The target was an FlxA-like family protein from Duganella.

Target sequence: MLSGISGGMRGGTDNVGSQNLISRIQTQIKGLRKQLTALQKQLQEVTDPEERKMLMKQIQDLQQIIQMMEQQIAQIQANDLRKAAMRERAQQAQK

Starting binder sequence: EKKKSKRMKKIIKSKIKIIKNAAKNVEEVIKFVADDDGDDVRFLANRFLKLLKMMLKRLLKMMK

The predicted pose of the binder on its target:
Amino acid sequence: MLSGISGGMRGGTDNVGSQNLISRIQTQIKGLRKQLTALQKQLQEVTDPEERKMLMKQIQDLQQIIQMMEQQIAQIQANDLRKAAMRERAQQAQK
Amino acid sequence: EKKKSKRMKKIIKSKIKIIKNAAKNVEEVIKFVADDDGDDVRFLANRFLKLLKMMLKRLLKMMK
Repeated sequence: MLSGISGGMRGGTDNVGSQNLISRIQTQIKGLRKQLTALQKQLQEVTDPEERKMLMKQIQDLQQIIQMMEQQIAQIQANDLRKAAMRERAQQAQK
Repeated sequence: EKKKSKRMKKIIKSKIKIIKNAAKNVEEVIKFVADDDGDDVRFLANRFLKLLKMMLKRLLKMMK
């Protein structure tokens, strides 16, 4: 038996802090990937050996930053899952 | 002192902004993660912050 109820937000408070943080990091990664692509395109056009070396270093650094940000998101998500599992087990033990 | 292209200076300035924003987020992650279950997140965040500070130091030297 279902009554028709429209409108209603759920779960607005669960993991709100971590979701906001992850979303902000993901937005930064998206912007960094666009800049990475632009730098890689510039490398195709640059012929001076010294400028090419500096540009390759900037590309390498940016790739490392993106990788660390992706790892950071994965660790935050894993920590959230671990906390939820522990909370469930604690409630079950209490009867 | 001379021979640094305007292109490279713009790229370095943009990266400095990226690094400062990333470091701000890492510090928020450290503050957000509390207690025993966040040790792995905090450990990675501290390593990331150290890397960002080293990159920033090198880039600021290049601008002088």

Everything said here about structures and binding comes from computed predictions, not from measurements.

The first candidate, E28→Q/L52→Q, was strongly disfavored by the calculation relative to the starting binder. On the binder's first helix, position 28 traded a salt bridge with target R24 for a hydrogen bond, plus contact with target L21. On the second helix, L52 had rested against target I65, whereas glutamine found no lasting partner. Losing either the charge pair or the hydrophobic contact could have been responsible.

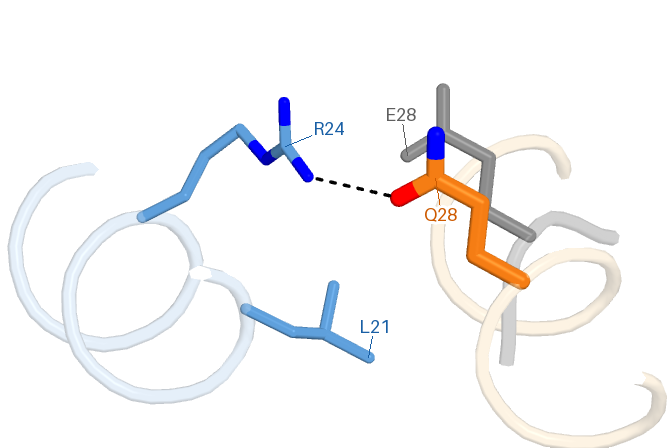
E28→Q beside target L21 and R24, with the old side chain gray, the new one orange and target residues blue. Only one of the repeated predictions is pictured each time, with dashes for its possible hydrogen bonds; some don't hold up in repeat predictions, and the text doesn't count them.

D40→T/F48→L/L51→K, all on the second helix, gave a poorer predicted binder than the start. T40 met target Q75, and K51 hydrogen-bonded to target Q64 while reaching M68. However, the F48 ring had covered target I65, M68 and M69, and leucine here retained only M68. The added contacts may not have repaid that loss.

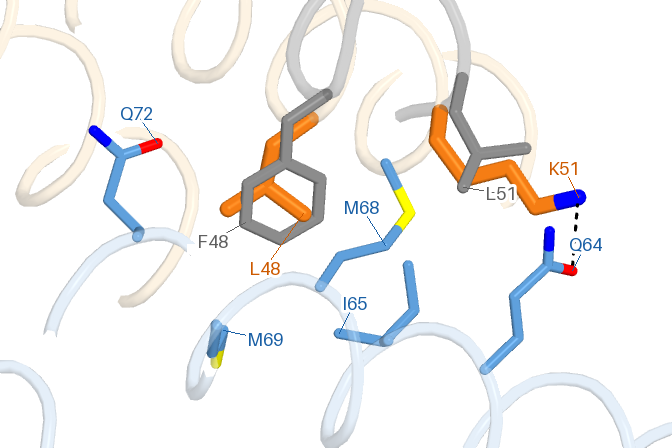
F48→L/L51→K with target Q64, I65, M68, M69 and Q72.

K15→S/D36→E was predicted to boost binding, and this candidate became the incumbent. Serine gave up the first-helix lysine's hydrogen bonds to target Q58 and its salt bridge with target D61. In the loop between the helices, however, the longer E36 formed a salt bridge with target K83, where aspartate had lacked a steady partner. Binder I11 also gained target Q42 and L55, and binder K4 gained target M54. Neither substitution could be credited alone.

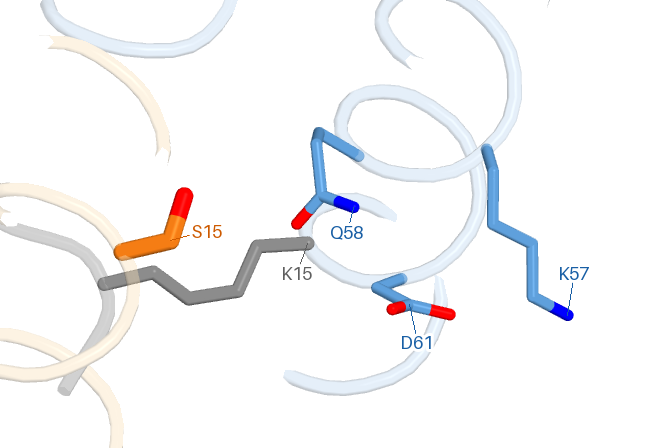
K15→S near target K57, Q58 and D61.

The calculation disfavored V26→T/F48→L against this new incumbent. Binder position 26 lost only a glancing contact with target Q72, and this time leucine kept all the phenylalanine's partners. Elsewhere, hydrogen bonds rearranged and binder R7 and I11 lost target V46 and L55, respectively. Leucine perhaps filled the hydrophobic patch less fully, but the contacts did not settle the cause.

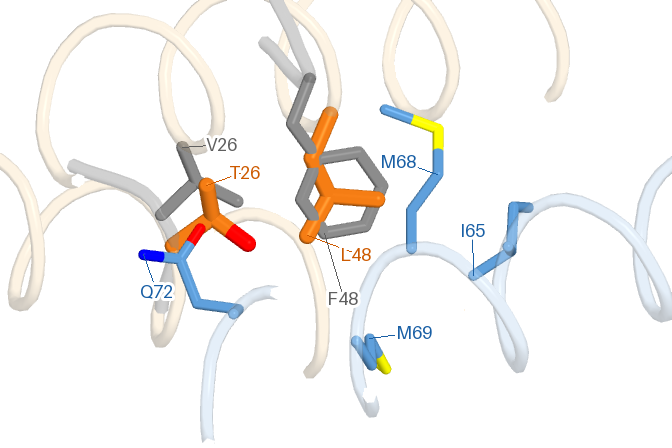
V26→T/F48→L with target I65, M68, M69 and Q72.

F48→P/L51→N/L59→M was a far poorer predicted binder. Proline kept only target M68 from the hydrophobic patch, position 51 moved from target Q64 to M68, and M59 leaned on target Q58. Proline also lacks the backbone NH needed for helical hydrogen bonding, so it may have disturbed the second helix itself.

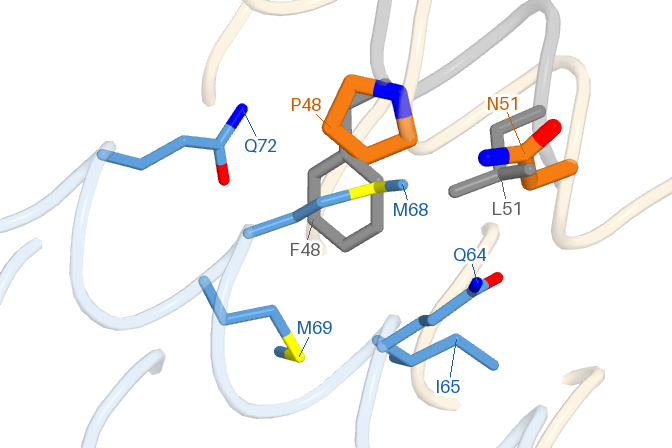
F48→P/L51→N facing target Q64, I65, M68, M69 and Q72.

N21→K/N25→V/V41→I was predicted to be neutral and was not carried forward. On the first helix, position 21 still just brushed target Q28, while V25 replaced a hydrogen bond to that residue with packing against both it and target I25. On the second, I41 kept valine's contacts with target Q75, I76 and N79, and its backbone hydrogen-bonded to Q72. The substitutions were either tolerated or offset one another.

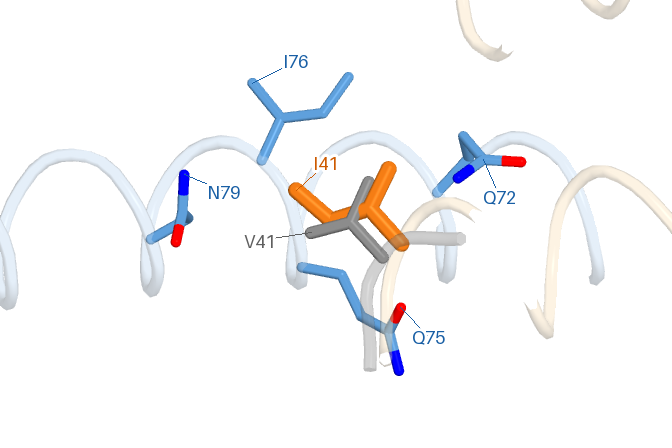
V41→I among target Q72, Q75, I76 and N79.

With N21→T/M55→Y, predicted binding diminished sharply. Binder position 21 remained at the margin of target Q28. On the second helix, M55 had lain across target D61, Q64 and I65, and tyrosine lost Q64. A rigid ring ending in a hydroxyl may have fitted less well than flexible methionine, though so small a contact change hardly explained so large a decline.

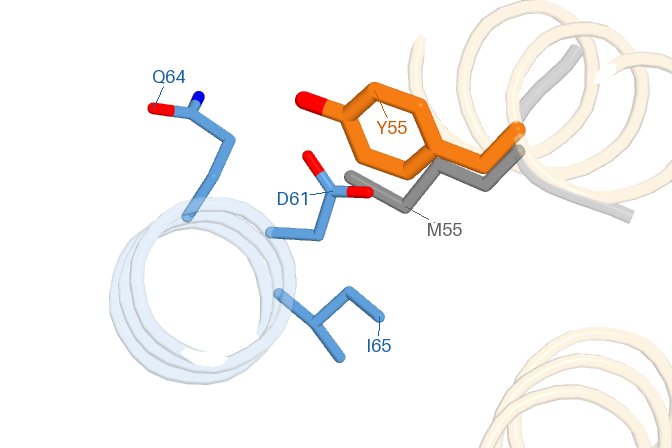
M55→Y against target D61, Q64 and I65.

D37→G/L52→Q was predicted to be highly deleterious. Glycine removed the binder loop's faint contacts with target N79, R82 and K83, and Q52 again failed to hold target I65. Both candidates containing L52→Q had thus fared very badly, suggesting that this target isoleucine needed a nonpolar partner.

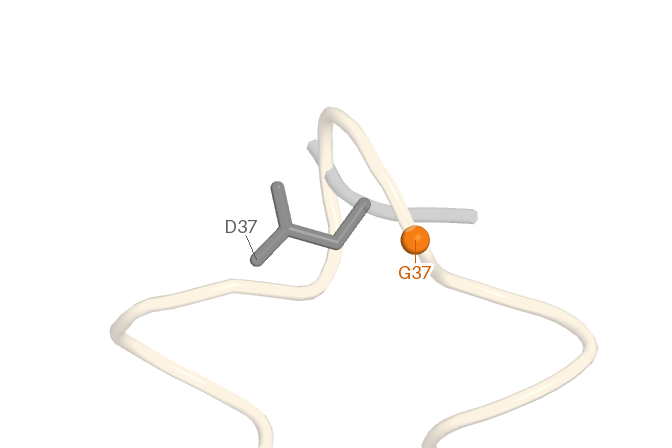
D37→G, with the old binder laid onto the new pose and no target residue near enough to draw.

S14→R/D37→G left predicted binding essentially unchanged, and the incumbent stayed. On the first helix, S14 had hydrogen-bonded to target Q35, which arginine merely grazed, and G37 again had no stable contact. Unless arginine was compensating, the glycine cost little, which pointed further toward L52→Q as the trouble in the preceding candidate.

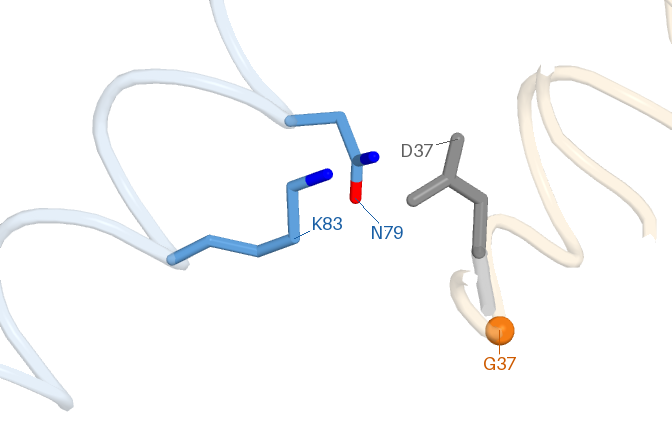
D37→G near target N79 and K83.

The calculation heavily disfavored A45→I/L51→Y/R58→D. Both enlarged second-helix residues gained packing, I45 with target Q72 and Y51 with target M68. Yet binder V29 and L44 lost target Q72, and L44 also lost target Q71, hinting at crowding. Meanwhile, R58→D removed a possible repulsion from target K57 but sacrificed a salt bridge with target D61, an unsuitable partner for another acid.

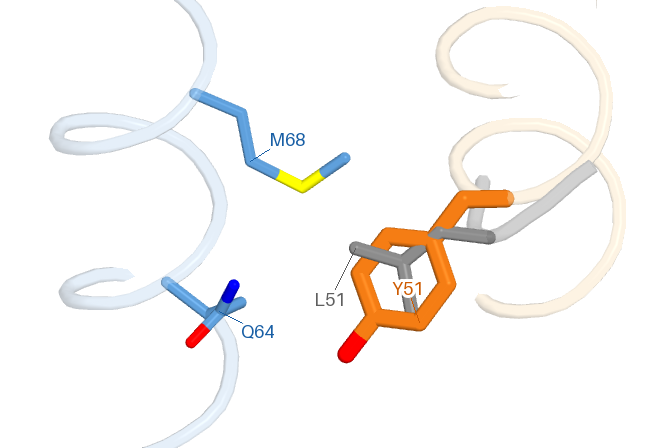
L51→Y beside target Q64 and M68.

I11→S/A22→R/N25→L, all on the first helix, was predicted to diminish binding. R22 engaged target Q28 and M69, and L25 exchanged a hydrogen bond for packing along target R24, I25 and Q28. But I11 had nestled against target L39, Q42 and L55, and serine offered only a hydrogen bond to target Q58. Uncovering those leucines plausibly outweighed the gains.

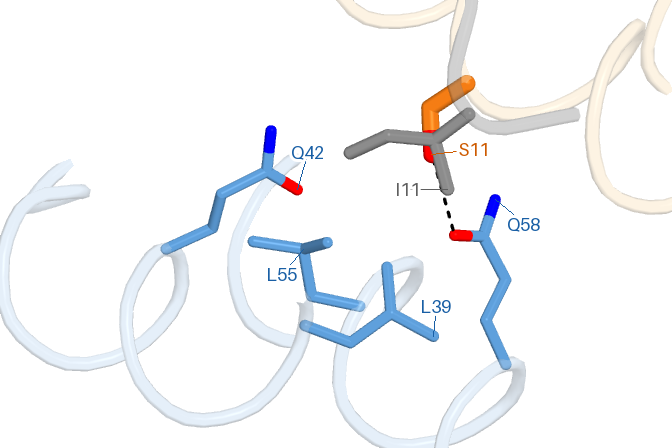
I11→S with target L39, Q42, L55 and Q58.

D37→N/M55→F made a poorer predicted binder. Phenylalanine preserved methionine's contacts with target D61, Q64 and I65, so the list of partners there offered no explanation. N37 stayed loosely near target N79 and R82, now without a charge to complement the arginine. Farther away, binder S5 lost a hydrogen bond to target E51, and binder E36 approached the like-charged target D14.

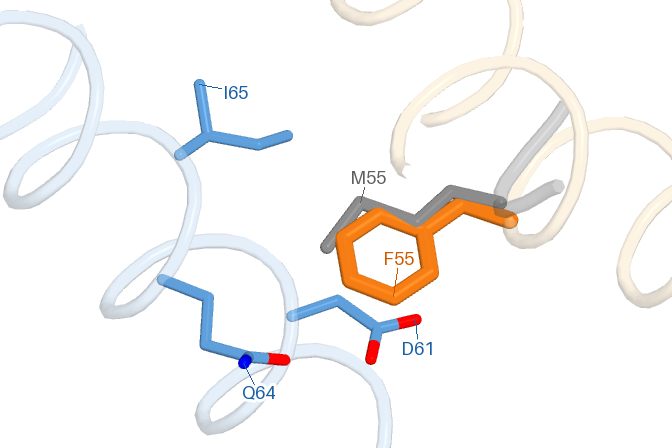
M55→F alongside target D61, Q64 and I65.

S15→N/N25→V/R47→Q was favored by the calculation and became the incumbent. Where serine had scarcely reached target Q58, the longer N15 hydrogen-bonded to both target Q35 and Q58, a role suited to an amide that can donate and accept. V25 again settled against target I25 and Q28, while Q47 shed marginal second-helix contacts with target M68 and Q71. Binder I19 also gained target I65. Since N25→V had appeared in a neutral candidate, N15 was an appealing explanation, although it was not tested alone.

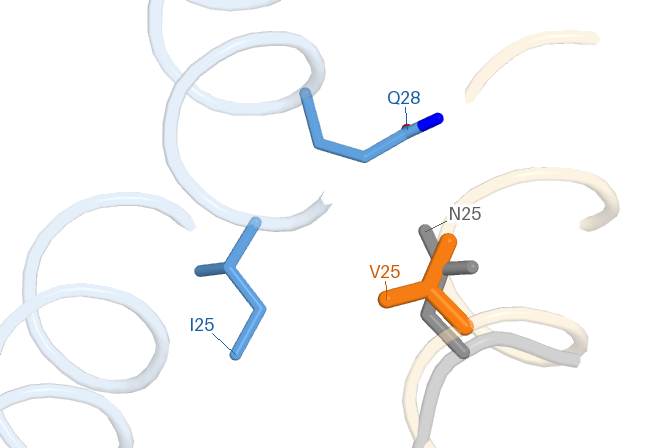
N25→V next to target I25 and Q28.

Against that incumbent, E28→M/A45→Y was predicted to be deleterious. Methionine still touched target R24 but could not form the salt bridge. Tyrosine pressed against target Q72, and the backbone hydrogen bonds linking binder positions 41 and 45 to that glutamine disappeared. Binder D37 also lost its bonds to target N79 and R82. Neutralizing position 28 and enlarging position 45 had each accompanied an earlier decline, so both remained suspects.

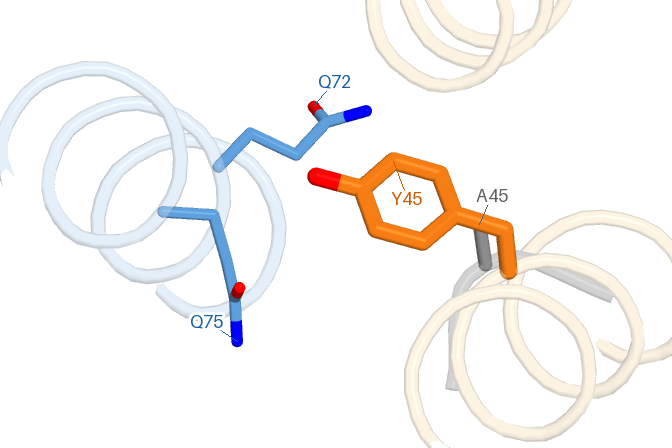
A45→Y near target Q72 and Q75, with the old binder laid onto the new pose.

For M8→Q/N15→S/N21→K, the prediction was diminished binding. Early in the first helix, Q8 kept target E51 and M54 but lost the nonpolar L55. S15 hydrogen-bonded to target Q58 without bridging to Q35, and K21 remained peripheral. The result was consistent with a useful N15, though the loss of methionine could equally have mattered.

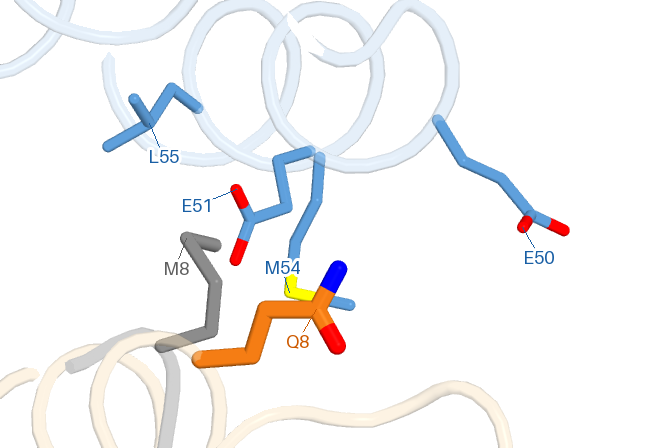
M8→Q with target E50, E51, M54 and L55.

S5→A/M55→F came out neutral in the calculation and was not adopted. Near the binder's N terminus, alanine lost serine's hydrogen bonds to target E51, while F55 held target D61 and I65 but not Q64. An aromatic ring at position 55 therefore appeared tolerable in this setting, and the earlier decline with M55→F may have reflected D37→N or the different background.

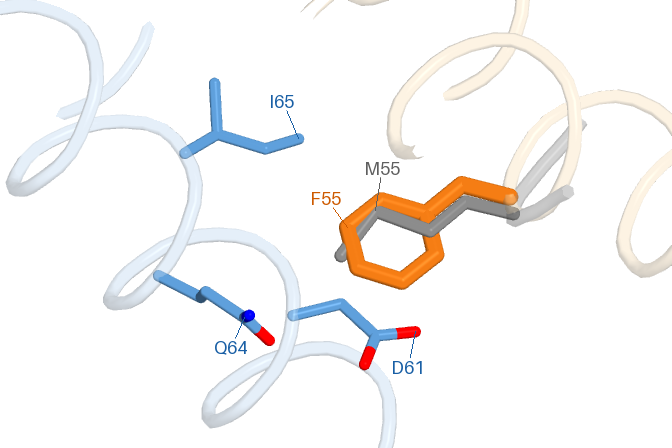
M55→F facing target D61, Q64 and I65.

The best design overall carried K15→N/N25→V/D36→E/R47→Q. It was a far better predicted binder than the start, with a confidently modelled interface.

Final binder sequence: EKKKSKRMKKIIKSNIKIIKNAAKVVEEVIKFVADEDGDDVRFLANQFLKLLKMMLKRLLKMMK

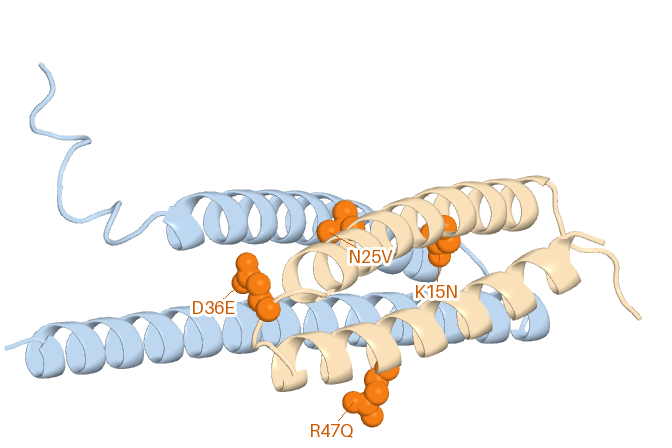
The final complex, with the target pale blue, the binder pale orange and side chains that differ from the start as orange spheres.

Taken together, the predictions favored nonpolar side chains along both binder helices: M8 and I11 around target L55, F48 across target I65, M68 and M69, and L52 against target I65. Binder I18, V29, F32 and L44 extended that surface but were never varied. Valine suited position 25, valine or isoleucine position 41, and methionine position 55, where phenylalanine brought no gain. Among polar residues, the favored pattern was an amide at 15 between target Q35 and Q58, glutamates at 28 and 36 opposite target R24 and K83, and arginine at 58 near target D61.

The calculations disfavored candidates with polar replacements at binder positions 8, 11 or 52, leucine or proline at 48, a bulky residue at 45, an uncharged one at 28, tyrosine at 55, or any tested replacement of L51. Because substitutions always came in groups, these preferences remained inferences, but added contacts repeatedly failed to rescue predicted binding once an established hydrophobic contact had been given up for them.